# Side-chain swaps in a minibinder against NrdR

The target is NrdR from Synechococcus sp., a transcriptional repressor of ribonucleotide reductase genes.

Target sequence: MQCPSCQHTDSRVLESRAADSGKSVRRRRECLNCEFRFTTYERVETMTITVVKRSGTRETFSRSKLLTGLVRACEKTGLETNRLELLVEEIELQLQQRNQKEITSQQLGDLVLEELGDLSEVAYVRFASVYGKFSGISDFITTLDALRQRNQVKRQLAKIS

The starting minibinder, 78 residues long: GYPFRFLDDLDEEARELVERRIEKMEEVLEEGEDDLYEAMMEALIREMSKDPNYRSVAELAEEEFRELLEEYRELRRQ

Predicted structure:
């Protein structure tokens, strides 16, 4: 790591600790040439994700754009913004784990709907409708039927238990 | 089921698709899941309103869906 003071490349680590809730490592370093002390942060490299829309238009994945869409879809559902921020983090993690620089808007929508379906059927329907996931009147009926059957079984098992 | 009048203003293909949606919406309403019913209604009205030829029909449909919802809510209060 190049010293900020003298540009020498050798330094020793004096101290290391977790930072940013464990997402980075903070290290205190001392230059082996001039003894100047400086701090570095080490993070997992993240890739920039491109969203390819149905029109062929390309745009960079935006955390804030996704969050805005989720807030709109979840109005009056009882889901708080903090929960939606966690959902966005879950989606970002899945995007990074795919190790692909591009995703279609349809694929992104499918990831979001999978998570929303477990949180709120109302939000699921509204997000799918507002953000154009389904074309035509009946596109989501089969998927919604499967989601509702799974959720109803979970509710009935909880009541019996 | 409920005699939705707006169906008469749809062409045959659109009518068949909407009737399938309505069947599921009536099931949801019968189960007492009024919020899901409203979300499904809003989604259908949004899809219909994209076609300028169906904007008047979409307004009538919304009125009829809300009338049905209110009928179920009134029955539950008794």
């Amino acid at each position: 790591m190049q010293c900020p003071s003298c540009q020498h490349t050798d330094s020793r680590v004096l101290e290391s600790r977790a930072a940013d809730s464990g997402k980075s490592v903070r290290r205190r370093r001392e230059c082996l040439n001039c003894e100047f002390r400086f701090t570095t942060y080490e993070r997992v490299e993240t890739m920039t994700i491109t969203v390819v829309k149905r029109s062929g238009t390309r745009e960079t994945f935006s955390r804030s754009k996704l969050l805005t869409g989720l807030v709109r879809a979840c109005e009056k559902t009882g889901l708080e913004t903090n929960r939606l921020e966690l959902l966005v983090e879950e989606i970002e993690l899945q995007l990074q784990q795919r190790n692909q620089k591009e995703i279609t808007s349809q694929q992104l929508g499918d990831l979001v709907l999978e998570e929303l379906g477990d949180l709120s059927e109302v939000a699921y329907v509204r997000f799918a409708s507002v953000y154009g996931k389904f074309s035509g009147i009946s596109d989501f009926i089969t998927t919604l039927d499967a989601l509702r059957q799974r959720n109803q079984v979970k509710r009935q098992l909880a009541k019996i238990s | 089921g409920y005699p939705f009048r707006f169906l008469d203003d749809l062409d045959e293909e659109a009518r068949e698709l909407v009737e399938r949606r309505i069947e599921k919406m009536e099931e949801v309403l019968e189960e007492g899941e009024d919020d899901l019913y409203e979300a499904m209604m809003e989604a259908l009205i949004r899809e219909m309103s994209k076609d300028p030829n169906y904007r008047s029909v979409a307004e009538l449909a919304e009125e009829e869906f809300r009338e049905l919802l209110e009928e179920y809510r009134e029955l539950r209060r008794q």

The site is largely helical. Target residues V122, V125, I137, F140, I141 and L144 form a nonpolar surface, bordered by the charges of E121, R126, D145 and R148. The binder meets it with helix 2 (L17, R21, K24 and E31), helix 3 (L36, A39, M40, L44 and R46) and E33 in the loop between them.

All the structures and binding outcomes here are predicted by computation, and none has been measured. Each round makes one or more swaps in the template, meaning the best design so far.

## Round 1: A39I

With A39I, the binder is predicted to underperform the template by a wide margin. A39, on helix 3, rests its methyl group against target V125 and R126. With isoleucine there, the complex cannot be modelled reliably, which suggests that the larger, branched side chain has too little room.

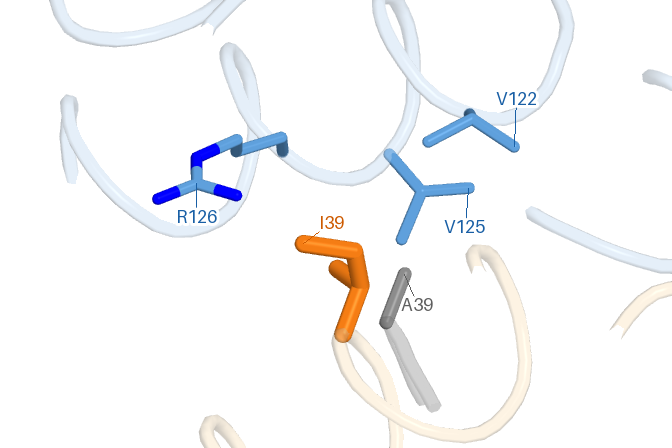
A39I beside target V122, V125 and R126, with the old side chain gray, the new one orange and the target's residues blue. Only one of the repeated predictions is pictured each time, with dashes for its possible hydrogen bonds; the text goes by what most predictions agree on, which may be fewer bonds.

## Round 2: A39V

A39V likely makes a looser binder than the template. Again no dependable pose emerges, though the penalty is smaller than with isoleucine. Valine is one carbon smaller, so this fits a size limit next to target V125 and R126. The template keeps its alanine.

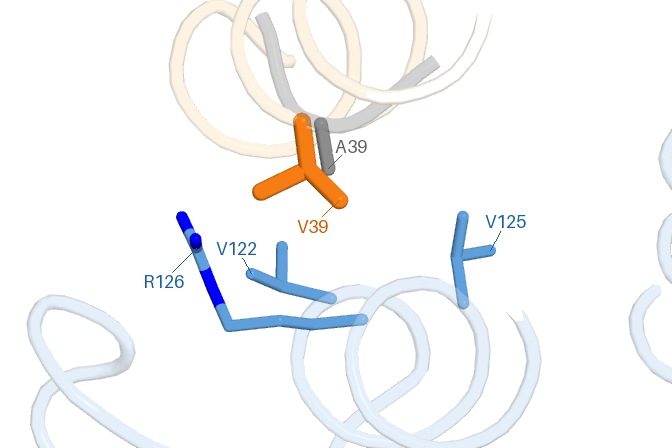
A39V beside target V122, V125 and R126.

## Round 3: K24N and A39E

Relative to the template, K24N with A39E makes the predicted interaction much weaker. K24, on helix 2, lies against target I141 and forms a salt bridge with D145, which asparagine cannot do. Glutamate at 39 brings bulk and charge close to target V125. The variant's placement is uncertain, and either swap could be responsible.

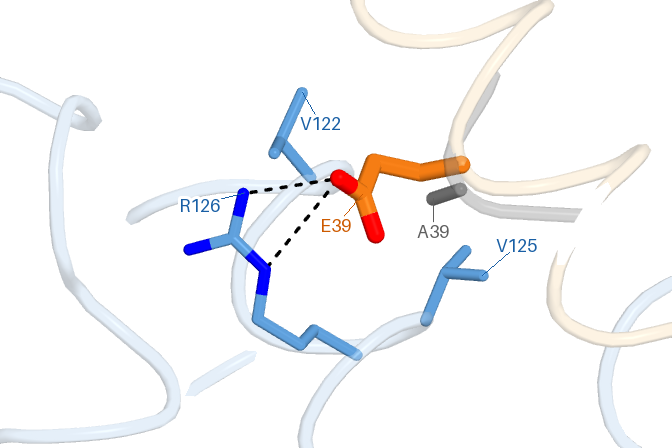
A39E beside target V122, V125 and R126.

## Round 4: V28Q

The V28Q variant looks, in the model, like a far worse binder than the template. V28, on helix 2, only grazes target R148, and the variant has no clear docking position, so the contacts do not explain the size of the loss. Perhaps valine supports the binder's own packing in a way that polar glutamine cannot.

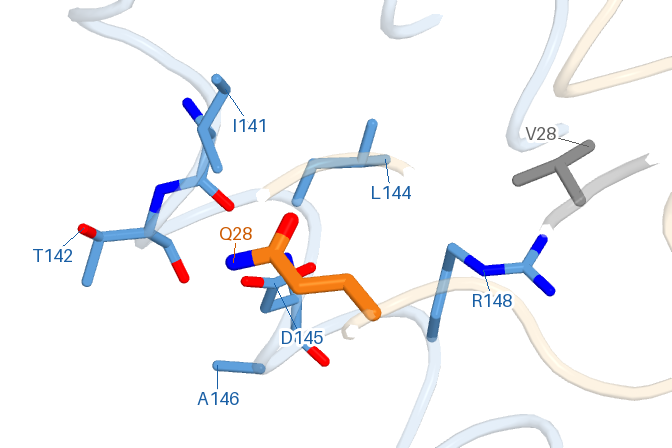
V28Q, laid onto the earlier design's pose, near target I141, L144, D145 and R148.

## Round 5: A43Q

The A43Q variant is expected to bind less tightly than the template. A43, a turn along helix 3 from A39, just brushes target V125 and S129. Glutamine yields no convincing complex, so this too may be a place where the helix runs too close to the target for a long polar side chain.

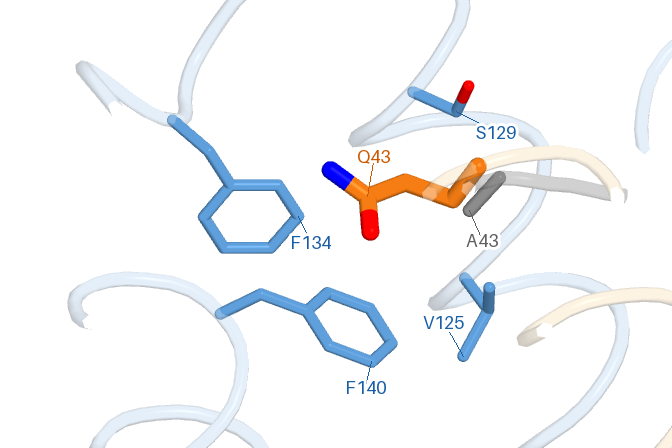
A43Q among target V125, S129, F134 and F140.

## Round 6: E31T, L36D and M40V

With E31T, L36D and M40V, the binder falls far short of the template in the prediction. In the template, E31 pairs with target R148, L36 sits against E121, V122 and R148, and M40 reaches L144. The swaps remove the charge at 31, put an acid near target E121 and shorten a nonpolar side chain. Any of these could explain why no trustworthy pose remains.

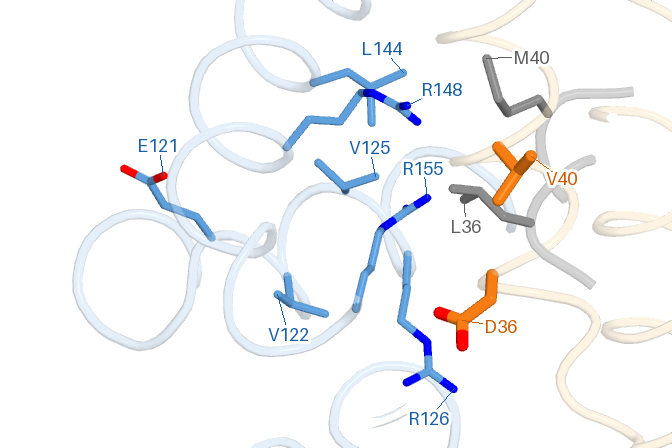
L36D and M40V near target E121, V122, L144 and R148.

## Round 7: E31P

E31P is predicted to make the binder looser than the template. Proline, late in helix 2, gives up the salt bridge to target R148 and makes no lasting contact of its own.

The effects spread along the helix. Binder K24 loses its salt bridge to target D145, and R21 loses its hydrogen bond to the I137 backbone and its packing with F140. New contacts from binder R21 to target S138, M25 to I141 and the V28 backbone to R148 apparently do not compensate. Both the lost charge and proline's strain on a helix may matter.

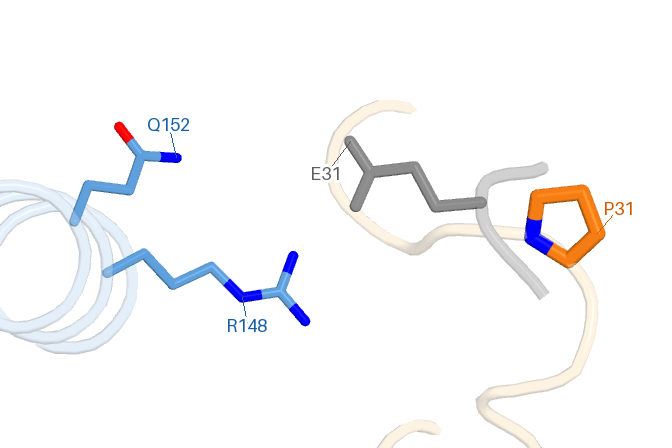
E31P near target R148 and Q152.

## Round 8: K24H, E33Y and R46Q

Against the template, K24H, E33Y and R46Q together weaken the computed interaction greatly. They replace the binder's partners in salt bridges to target D145 and R148 and in a hydrogen bond to S129, respectively. Removing E33 should also ease repulsion from target E121, but no net benefit shows. The pose is unresolved, and the swaps cannot be judged separately.

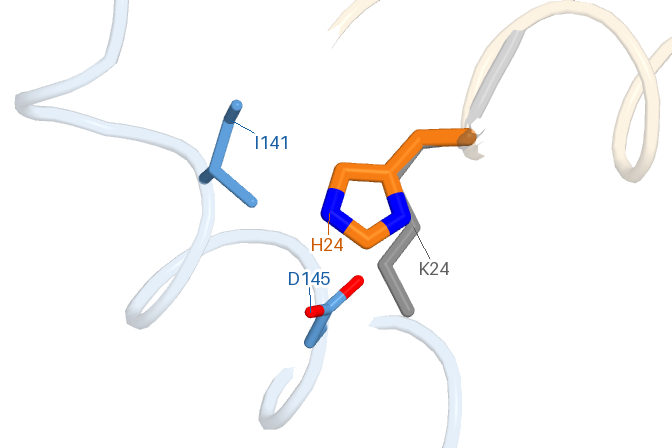
K24H, laid onto the earlier design's pose, beside target I141 and D145.

## Round 9: D35A, L36I and E42K

The variant with D35A, L36I and E42K is modelled as a much worse binder than the template. All lie on helix 3, where D35 skims target V122, E42 has no regular partner, and L36 nestles among target E121, V122 and R148. Isoleucine branches nearer the backbone than leucine and may fit poorly, but without a reliable complex that is a guess. The starting design remains the template.

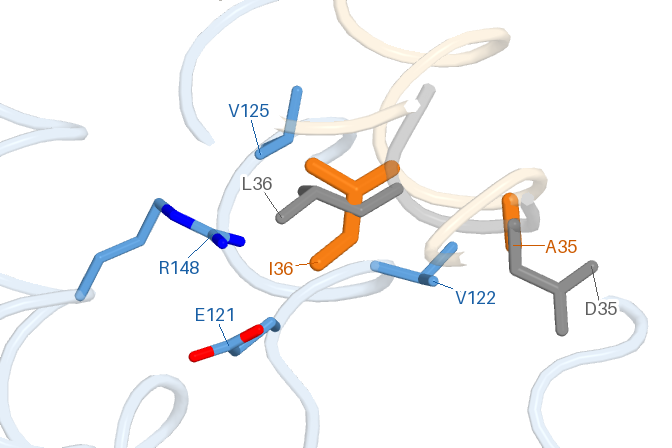
L36I and D35A near target E121, V122, V125 and R148.

## Round 10: R21F

The R21F variant should, by prediction, bind more tightly than the template. R21, on helix 2, lies across target I137, F140 and I141 and hydrogen-bonds to the I137 backbone. Phenylalanine keeps only the packing with F140 and I141. The likely gain is that a nonpolar patch no longer has to accommodate a charge, which is costly to take out of water. R21F is carried forward.

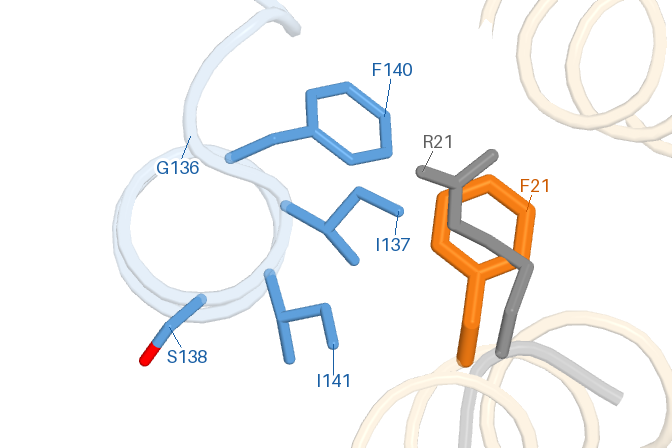
R21F beside target I137, F140 and I141.

## Round 11: E19R and E47L

With E19R and E47L, the binder is predicted to outperform the template. Position 19, on helix 2, has no consistent target contact before or after. On helix 3, E47 only glances off target F134 and I137, whereas leucine packs against both and against F140.

Elsewhere, binder L17 gains contact with target I141, F21 with L144 and Y54 with I137, while R46 loses its packing against S129. Leucine on a nonpolar patch is the more obvious explanation, though neither swap is tested alone. Both enter the template.

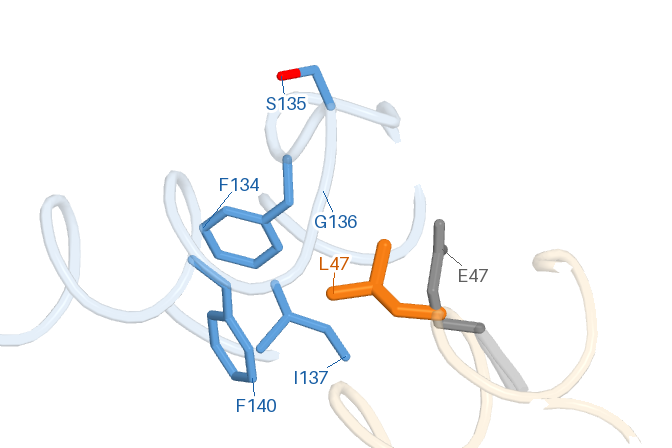
E47L beside target F134, I137 and F140.

## Round 12: P3H

P3H likely leaves the binder neither tighter nor looser than the template. Neither proline nor histidine engages the target from this loop near the N terminus. Binder L17 loses its contact with target I137 at no evident cost, and the swap is not kept.

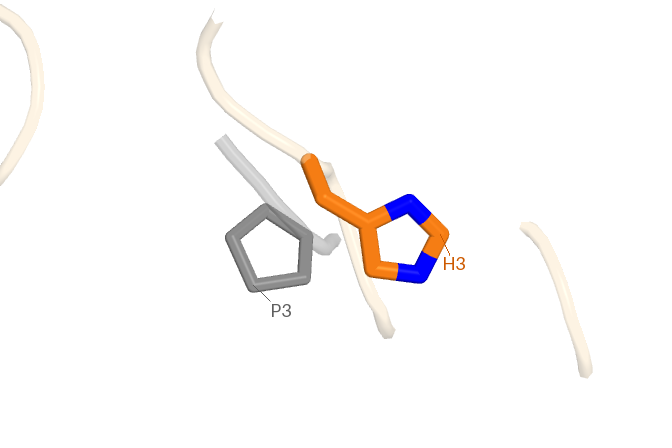
P3H, with no target residue close enough to be drawn.

## Round 13: L47K and Y54L

Relative to the template, L47K with Y54L makes the modelled interaction weaker. Lysine at 47 still touches target I137 but loses F134 and F140, and leucine at loop position 54 lacks the tyrosine's contact with I137. Binder L17 also comes away from target I137, S138 and I141, although F21 gains packing with I137 and K24 with D145. Poorer nonpolar cover of this patch is a plausible cause, and both swaps could contribute.

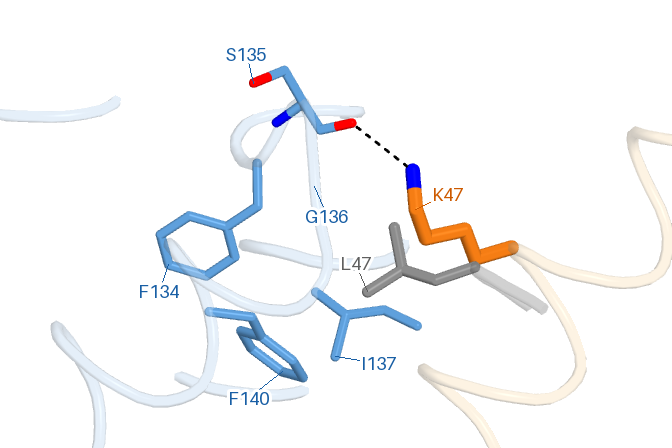
L47K beside target F134, I137 and F140.

## Round 14: A39L

In the prediction, the A39L variant looks like a far worse binder than the template. A39 now rests on target V125, and with leucine the binder finds no well-defined placement. Leucine is nonpolar and comfortable in helices, so size is the simplest reason that also covers valine, isoleucine and glutamate here.

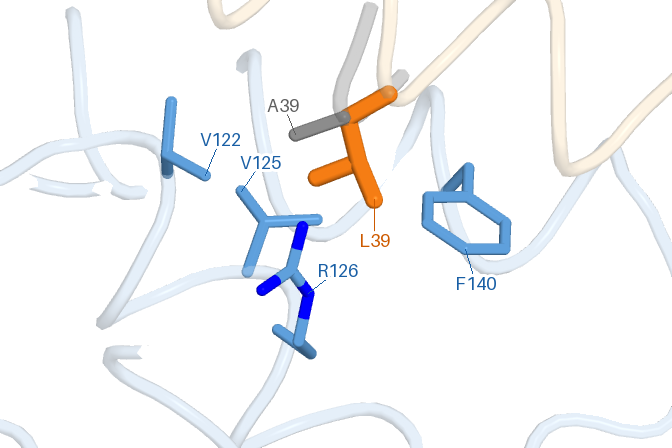
A39L among target V122, V125, R126 and F140.

## Round 15: F21I, L36K and M40L

The variant with F21I, L36K and M40L is expected to bind much less tightly than the template. I21 keeps target F140 and I141 but loses L144, while L40 keeps L144 and adds V125 and F140. K36 forms a salt bridge with target E121 but gives up leucine's packing with V122 and R148.

Target R148 also loses its salt bridges to binder E31 and E33, and now has the like charge of K24 nearby. That disruption may outweigh the new ion pair, though it cannot be assigned to one swap.

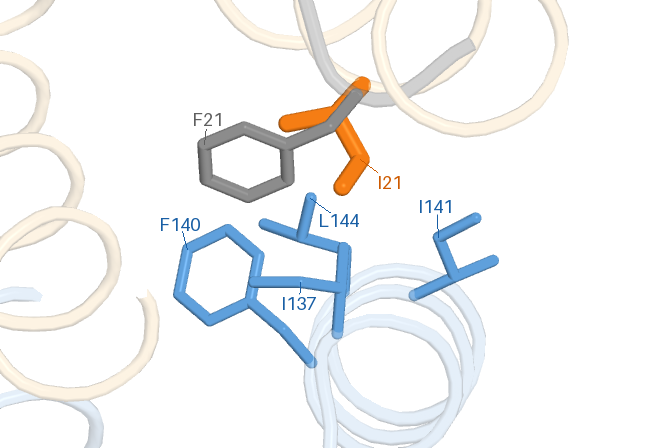
F21I beside target I137, F140, I141 and L144.

## Round 16: I45V

With I45V, the binder's predicted performance matches the template's. Although position 45 is on helix 3, neither side chain makes a persistent contact with the target. Binder L47 picks up target G136 without noticeable benefit, and I45 stays.

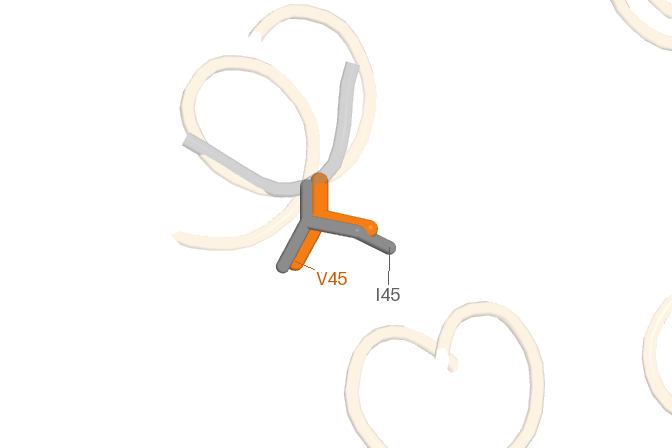
I45V, with no target residue near enough to be shown.

## Round 17: R20E, F21A and I22L

R20E, F21A and I22L, all on helix 2, are predicted to make a tighter binder than the template. E20 packs against target I141, which arginine hardly reaches. A21 retains F140 and I141 but loses L144, and position 22 stays out of the interface. Binder K24 gains packing with target D145, A43 with F134 and L47 with G136.

A smaller residue at 21 may let the helices settle closer, though the swaps are not separated. In this company, at least, the aromatic ring is dispensable, which fits the idea that R21F helps by removing a charge. All three swaps are kept.

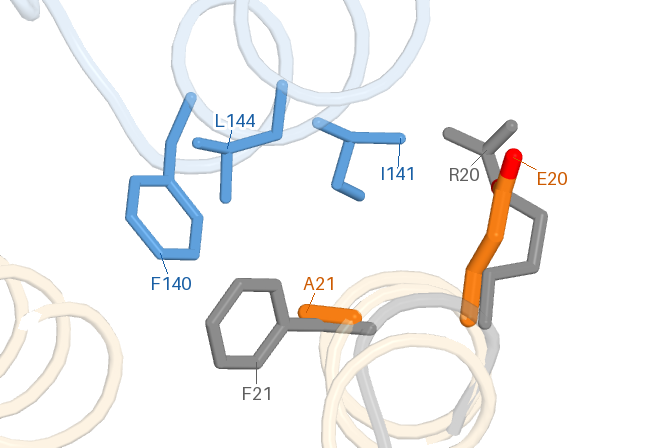
F21A and R20E beside target F140, I141 and L144.

## Round 18: E20K and M40L

Relative to the template, E20K with M40L leaves the computed interaction about as strong. K20 makes only fleeting contact with target I141, while L40 adds V125 and F140 to methionine's contact with L144. Binder M25 gains target F140, and L47 loses I137. The swaps may each be neutral or may cancel, and neither is adopted.

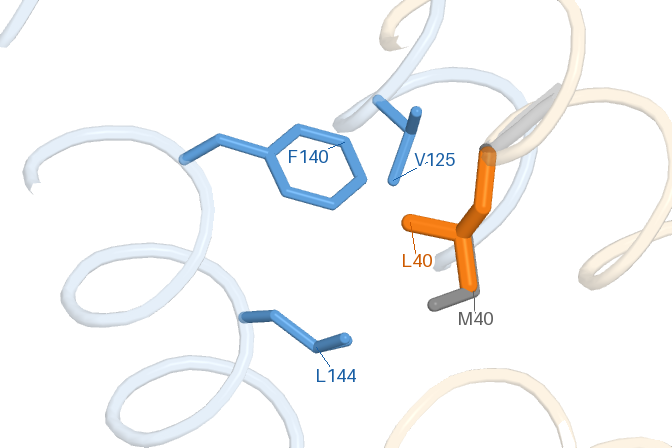
M40L beside target V125, F140 and L144.

## The design with E19R, R20E, R21A, I22L and E47L

The best design is the one from round 17. It is predicted to bind far better than the starting design, and its interface is modelled with confidence.

Final sequence: GYPFRFLDDLDEEARELVREALEKMEEVLEEGEDDLYEAMMEALIRLMSKDPNYRSVAELAEEEFRELLEEYRELRRQ

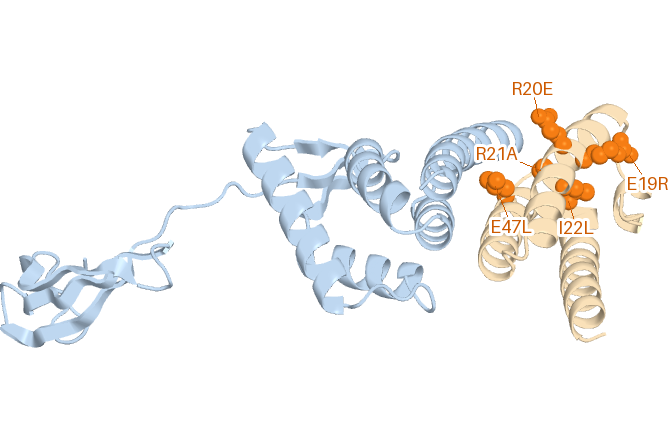
The whole final complex, with the target pale blue, the binder pale orange and the side chains that differ from the start as orange spheres.

## What NrdR wants from a binder

The predictions favor nonpolar cover for target F134, I137, F140 and I141. Binder L17, A21, L44, L47 and Y54 supply it, with E20 also lying against I141. Position 21 does well uncharged, as phenylalanine or, alongside its neighboring swaps, alanine. Designs with leucine at 47 fare better than their counterparts with glutamate or lysine, though other swaps accompany both comparisons.

Near target V125, the predictions favor small side chains on helix 3: alanine at 39 above all and, on thinner evidence, at 43. Binder L36 covers target V122, and every combination that replaces it does much worse. Position 40 reaches target L144 as methionine, and leucine appears tolerable.

Around the rim, the favored designs keep binder K24 paired with target D145, E31 and E33 with R148, and R46 with S129. The changes to avoid, as modelled, are extra bulk at 39, glutamine at 28 or 43, proline at 31, and combinations that put charge at 36 or 47 or strip away the rim's salt bridges.